# Side-chain swaps in a nanobody against a bacterial CPCC domain protein

The starting design is a 126-residue nanobody modelled against a bacterial cysteine-rich CPCC domain-containing protein, with all three CDR loops touching the target. Every structure and outcome here is a computed prediction, and none comes from an experiment.

Target sequence: MAVDASLHACPCCGKRTLPERGHYDICDNCDWEDDPSQESSPDRGGGANVVSLEEARKNYAKYGVSDPVDCTR

Starting nanobody: QVQLQESGGGLVQAGGSLRLSCAASGRTSSIYAMGWYRQAPGKEREFVATIARRGGTNYADSVKGRFTISRDNAKNTVYLQMNSLKPEDTAVYYCAAIRSKHDYRLGPGVENVAYWGQGTQVTVSS

The two are predicted to dock like this:
Amino acid sequence: MAVDASLHACPCCGKRTLPERGHYDICDNCDWEDDPSQESSPDRGGGANVVSLEEARKNYAKYGVSDPVDCTR
Amino acid sequence: QVQLQESGGGLVQAGGSLRLSCAASGRTSSIYAMGWYRQAPGKEREFVATIARRGGTNYADSVKGRFTISRDNAKNTVYLQMNSLKPEDTAVYYCAAIRSKHDYRLGPGVENVAYWGQGTQVTVSS
């Protein structure tokens, strides 16, 4: 799968999936919603994503998604 | 910024089946969930089914076991397979999109839907 250089890297997984940064687009790879406040404060949950960016990165490394609870029951 | 186009409605005998399709276009990267709602004559628009980006589904109790929602991410299209149709299922069916994970967590109420399609008529005769 070719990387589209016009796309921007997701703060959670690093894949180039976002059409812009900081505009609440949802990453097609890991499902992180690009909330700029959570990028600025990576330890804070309760934004567009329940989990913080720090927790989302750990979840991605372990489960392949930013928040495995959001993806299932 | 999102347009939703339904198709597949029509007239069907009780016990029959229909499959609805809804194609999304525009800024679809901002859509977290898509779904179907329906409005019978003289009634409020009500939730039928939703599907989130990663495949999580929810159904109204009245359709569980008879209706199946599915998603083709490559086409930005959702489908509602409606089996064992009853006259009570007669309604205009609306495609819906829910923009953010926050709105999705609030529940499937009509007030949490960001975009609506024009609707497609489903009529189930006895």
């Amino acid at each position: 799968m070719a990387v589209d250089a016009s796309l921007h890297a997701c703060p959670c997984c690093g894949k180039r999936t976002l059409p812009e940064r900081g505009h609440y687009d949802i990453c097609d790879n890991c499902d992180w919603e690009d909330d700029p406040s959570q990028e600025s404060s990576p330890d804070r949950g309760g934004g567009a994503n329940v989990v913080s960016l720090e927790e989302a990165r750990k979840n991605y490394a372990k489960y392949g998604v930013s928040d495995p609870v959001d993806c299932t029951r | 910024q999102v347009q939703l186009q339904e198709s597949g409605g029509g007239l069907v005998q009780a016990g029959g089946s229909l499959r609805l399709s809804c194609a999304a276009s525009g800024r679809t990267s901002s859509i977290y969930a898509m779904g179907w709602y329906r409005q019978a004559p003289g009634k409020e628009r009500e939730f039928v089914a939703t599907i989130a980006r990663r495949g999580g589904t929810n159904y109204a109790d009245s359709v569980k076991g008879r209706f199946t929602i599915s998603r083709d991410n490559a086409k930005n299209t959702v489908y509602l397979q409606m089996n064992s149709l009853k006259p009570e299922d007669t309604a205009v069916y609306y495609c819906a999109a829910i923009r953010s994970k926050h709105d999705y967590r609030l529940g499937p109420g009509v007030e949490n839907v960001a975009y609506w399609g024009q609707g497609t008529q489903v009529t189930v005769s006895s």

Numbering runs sequentially along each chain, without an antibody scheme. In CDR1, Arg27 forms salt bridges with target Glu20 and Asp25, Ser29 hydrogen-bonds to target Asp25 and Ile26, and Tyr32 rests against that same isoleucine. CDR2 meets the target from Ile26 to Asp31, while CDR3 reaches target Asp31, Glu33, Asn49 and Val50.

Each trial makes one swap in the reference, meaning the best nanobody so far.

## Trial 1: Ala52Ser

Ala52 in CDR2 has no lasting contact with the target. Predicted affinity is essentially unchanged with serine, so alanine stays. The added hydroxyl finds no steady target partner either.

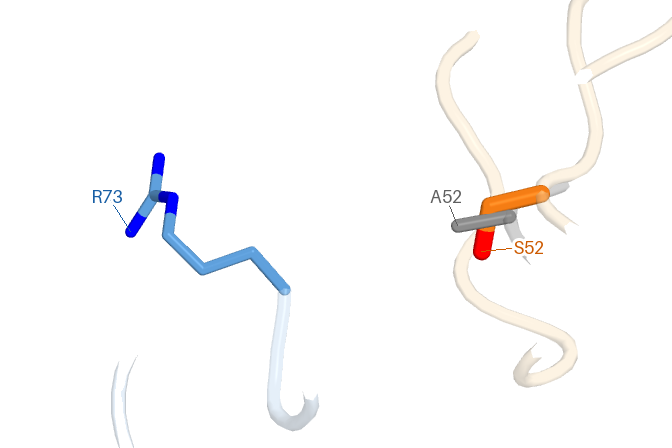
Ala52Ser near target Arg73, with the old side chain gray, the new one orange and target residues blue. Only one of the repeated predictions is pictured each time, with dashes for its possible hydrogen bonds; the discussion ignores those that don't recur across predictions.

## Trial 2: Ser100Gly

Ser100 in CDR3 only grazes target Glu33. With glycine, predicted affinity rises, and this becomes the reference. Gly100 brushes target Ile26 and Glu33, too lightly to explain the gain. Removing the side chain may give the loop room or flexibility to settle.

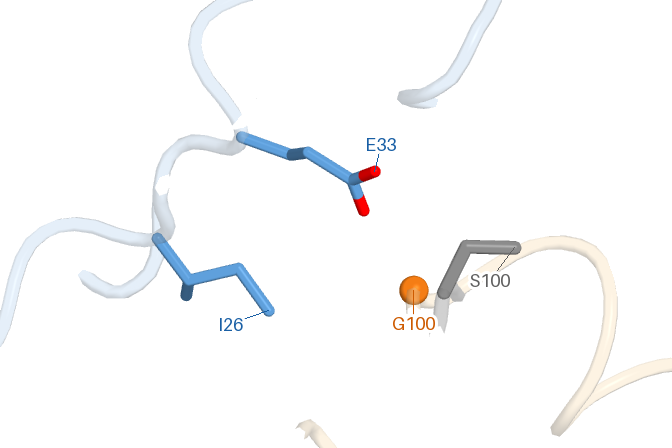
Ser100Gly beside target Ile26 and Glu33.

## Trial 3: Arg105Leu

Arg105 in CDR3 hydrogen-bonds to the backbone of target Ala48 and lies against Val50. Predicted affinity falls sharply with leucine, and no reliable binding pose emerges. Leucine is shorter and its side chain cannot donate a hydrogen bond, so the loop probably loses an anchor.

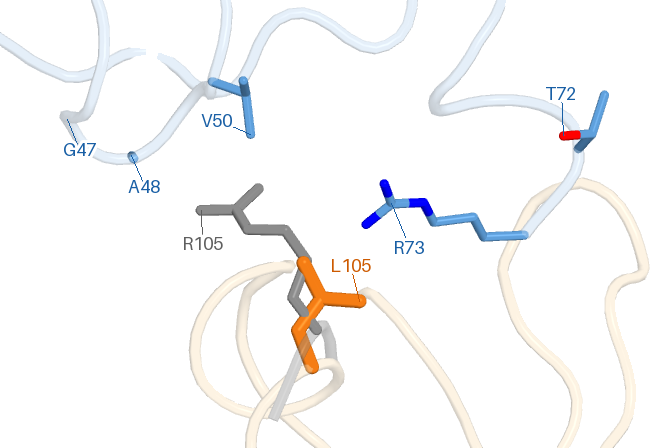
Arg105Leu with target Gly47, Ala48 and Val50.

## Trial 4: Arg54Tyr

Arg54 in CDR2 sits against target Asp31 and Val65. The swap lowers predicted affinity. Tyrosine leans on target Cys71 instead, and binder Arg105 gains a hydrogen bond to the backbone of target Gly47. These apparently do not repay the loss of a positive charge beside an aspartate.

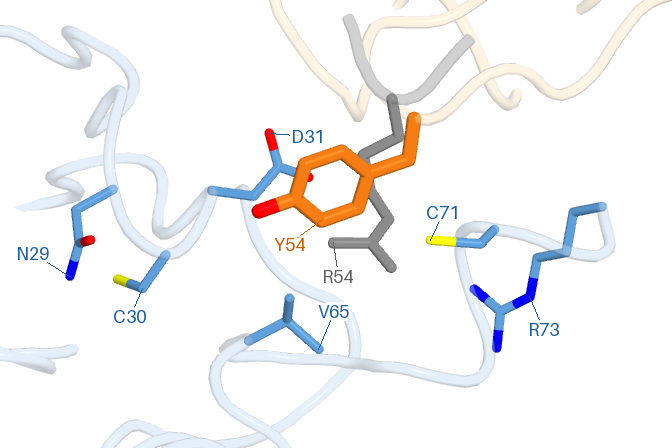
Arg54Tyr with target Asp31, Val65 and Cys71.

## Trial 5: Lys101Gln

Lys101 in CDR3 hydrogen-bonds to target Asn49 and the Asp31 backbone, while its own backbone bonds to target Glu33. Predicted affinity falls with glutamine.

The pose shifts, and Gln101 bonds to target Asp67 and the Val50 backbone. Binder Tyr32 and Tyr104 pick up target Asp70, but Arg105 loses its bond to target Ala48. A neutral amide seems unable to hold lysine's place in this acidic patch.

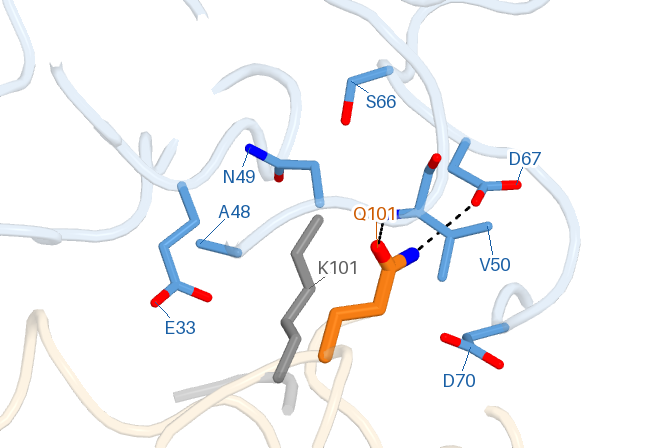
Lys101Gln among target Glu33, Asn49, Val50, Asp67 and Asp70.

## Trial 6: Arg53Tyr

Arg53 in CDR2 lies against target Ile26 and forms a salt bridge with Asp28. Here predicted affinity falls. Tyrosine rests on target Asp28 but keeps neither original interaction, so it may retain bulk without the contacts that offset it.

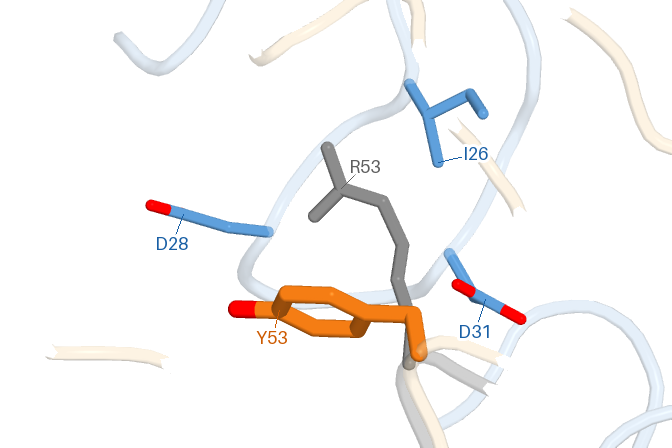
Arg53Tyr beside target Ile26, Asp28 and Asp31.

## Trial 7: Ile31Val

Ile31 in CDR1 makes only glancing contact with target Ile26. Trimming it to valine leaves predicted affinity about level, and isoleucine stays. Valine's contact is just as faint, suggesting that the extra carbon contributes little.

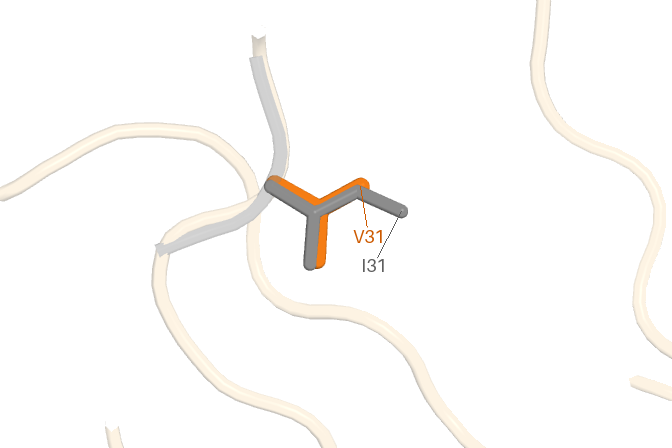
Ile31Val, with no target residue close enough to be drawn.

## Trial 8: Gly100Glu

Gly100 in CDR3 lightly touches target Ile26 and Glu33. Glutamate brings a steep fall in predicted affinity, and the nanobody cannot be placed with confidence. Crowding would fit glycine's earlier advantage over serine, and repulsion from target Glu33 probably adds to it.

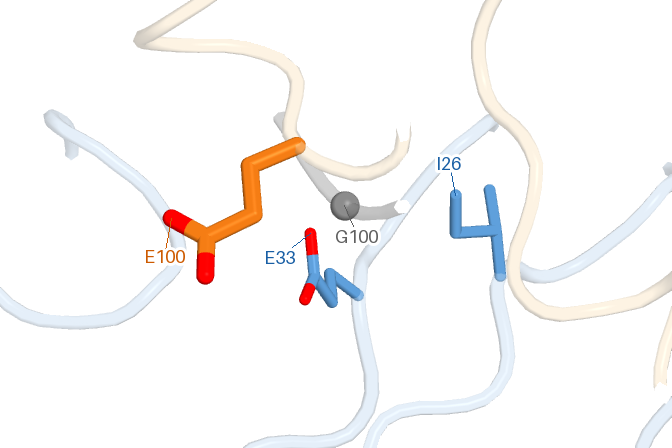
Gly100Glu next to target Ile26 and Glu33.

## Trial 9: Arg105Tyr

Binder Arg105 still holds the target's Ala48 backbone and rests on Val50. Predicted affinity falls when tyrosine replaces it. The new side chain hydrogen-bonds to target Asp70 and lies against Arg73. Together with leucine, this suggests that arginine's reach and backbone bonding are hard to replace.

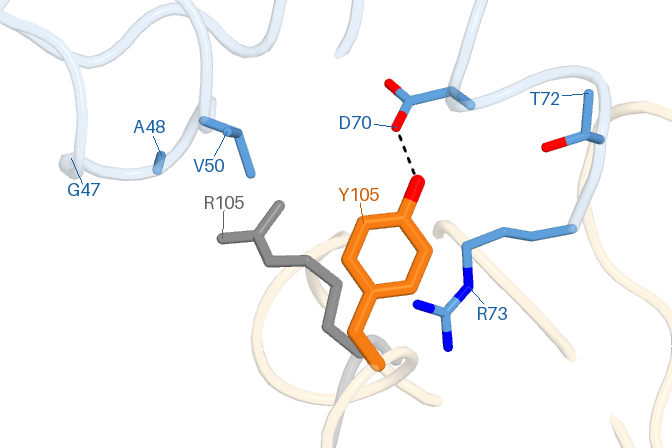
Arg105Tyr with target Ala48, Val50, Asp70 and Arg73.

## Trial 10: Arg54Asp

This swap reverses the charge of binder Arg54, which contacts target Asp31 and Val65. Predicted affinity falls a long way, leaving no trustworthy pose. Repulsion from target Asp31 would fit the order seen here: positive arginine, then neutral tyrosine, then negative aspartate.

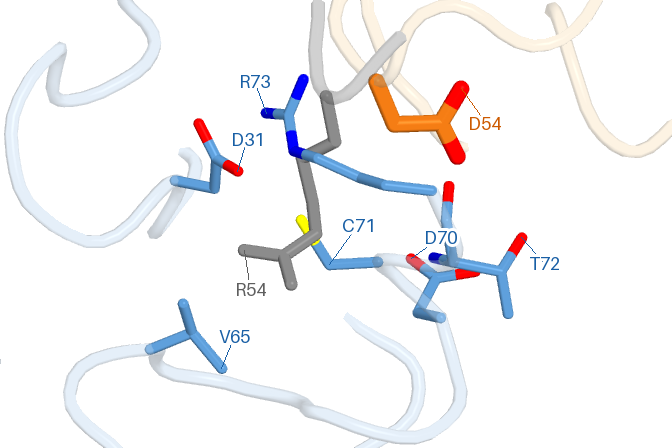
Arg54Asp with target Asp31, Val65 and Asp70.

## Trial 11: His102Lys

His102 in CDR3 just reaches target Ala48. Lysine raises predicted affinity and joins Gly100 in the reference. It skims target Gly46, Gly47 and Ala48 without a steady bond. The benefit may come from longer-range attraction to a negatively charged target.

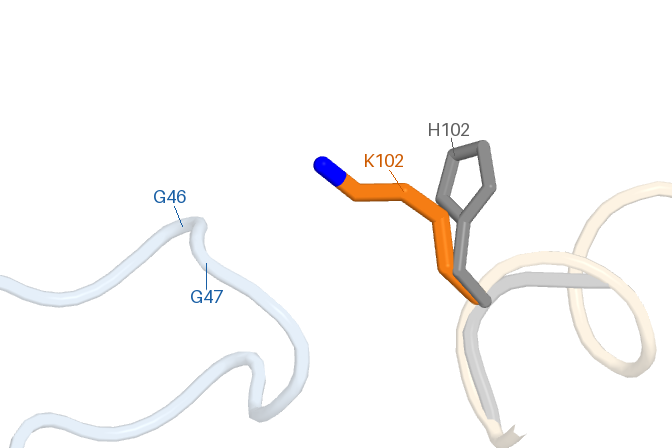
His102Lys near target Gly46 and Gly47.

## Trial 12: Lys102Ser

Binder Lys102, which brushes the target loop from Gly46 to Ala48, is shortened to serine. Predicted affinity falls, so lysine stays. Serine keeps only a faint touch on target Ala48. Both it and histidine trail lysine, which points to charge, reach or both.

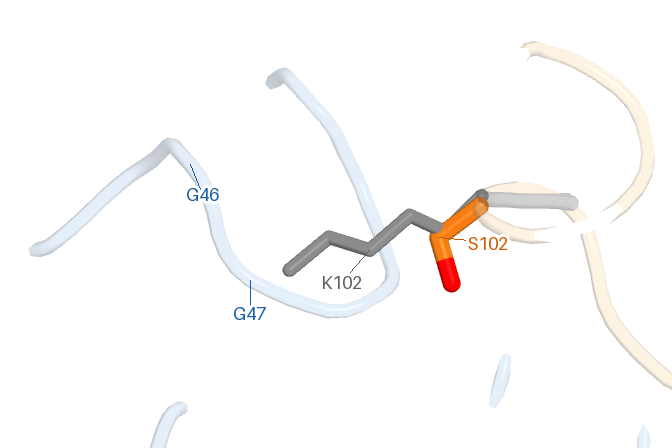
Lys102Ser near target Gly46 and Gly47.

## Trial 13: Gly56Met

Gly56 in CDR2 is in marginal contact with target Arg73. Predicted affinity holds roughly steady with methionine, and glycine is retained. Met56 does settle against target Cys71 and Thr72, but the cost of ordering a flexible side chain may cancel that benefit.

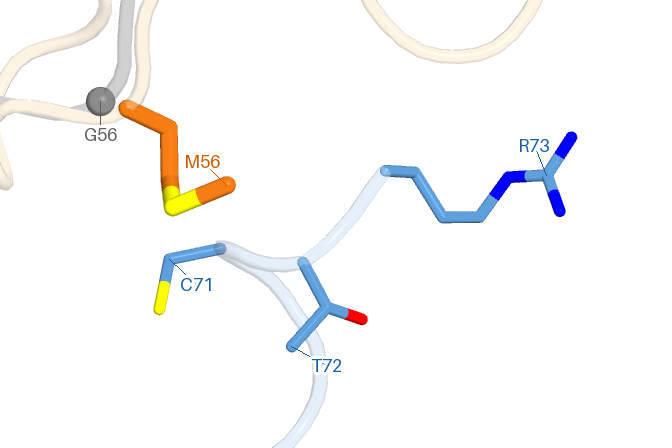
Gly56Met alongside target Cys71, Thr72 and Arg73.

## Trial 14: Arg53Pro

Proline replaces binder Arg53, which touches target Ile26 and pairs with Asp28. Predicted affinity rises, making this the new reference.

Pro53 itself only grazes target Asp31. Over in CDR3, however, Arg99 gains a salt bridge with target Glu33 and a hydrogen bond to the target's Tyr24 backbone. Compact, rigid proline may let the loops seat better, which bulky tyrosine apparently could not. A salt bridge can thus be worth giving up for contacts elsewhere.

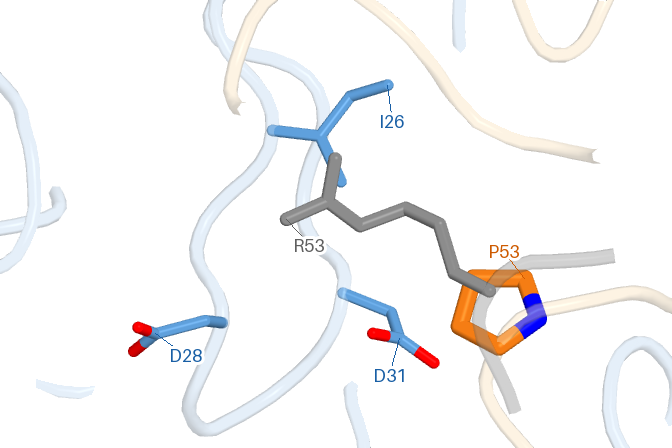
Arg53Pro beside target Ile26, Asp28 and Asp31.

## Trial 15: Asn58Leu

Asn58 in CDR2 scarcely touches target Arg73. With leucine, predicted affinity falls, so asparagine stays. Leu58 has no stable target contact, and binder Arg99 loses its bonds to target Tyr24 and Glu33. The effect looks indirect, and the contacts do not show how it travels.

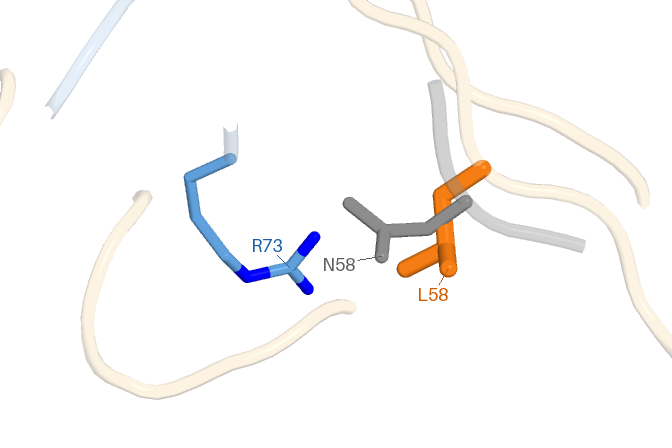
Asn58Leu near target Arg73.

## Trial 16: Lys101Gln

In the current reference, Lys101 has a salt bridge with target Asp70 on top of its bonds to Asp31, Glu33 and Asn49. This time the fall in predicted affinity is large.

Glutamine again bonds to target Asp67 and the Val50 backbone. Binder Tyr32 and Gly56 gain bonds to target Asp70, but Arg99 lets go of target Tyr24, and Tyr104 of target Arg73. The swap probably costs more now because more of the interface depends on the lysine.

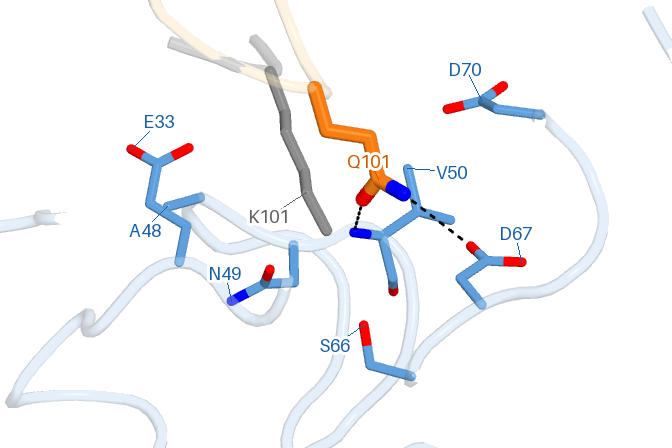
Lys101Gln with target Glu33, Asn49, Val50, Asp67 and Asp70.

## The final design: Arg53Pro + Ser100Gly + His102Lys

The best design of the series carries these three swaps. Its predicted affinity is far above that of the start, and its interface is modelled with confidence.

Final nanobody: QVQLQESGGGLVQAGGSLRLSCAASGRTSSIYAMGWYRQAPGKEREFVATIAPRGGTNYADSVKGRFTISRDNAKNTVYLQMNSLKPEDTAVYYCAAIRGKKDYRLGPGVENVAYWGQGTQVTVSS

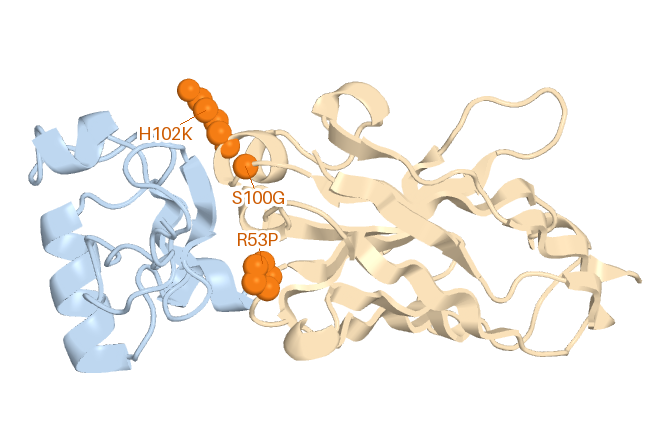
The whole final complex, with the target pale blue, the binder pale orange and the side chains that differ from the start as orange spheres.

## What this target wants from a binder

The predictions favor long, positive side chains that meet the target's carboxylates and exposed backbone. Binder Lys101 engages target Asp31, Glu33, Asn49 and Asp70. Arg54 pairs with target Asp31, and Arg105 bonds to the backbone of target Gly47 and Ala48. Every replacement tried at these three positions lowers predicted affinity. Binder Arg27, Ser29, Tyr32, Arg99 and Tyr104 also carry the modelled interface, though none is varied here.

The gains come at positions that end up with little direct contact: proline at 53, glycine at 100 and lysine at 102. Asparagine is preferred over leucine at 58, while the swaps tried at 31, 52 and 56 make little difference.

The predictions argue against acidic residues at 54 and 100, tyrosine in place of arginine at 53, 54 or 105, and removing the charge at 101, 102 or 105.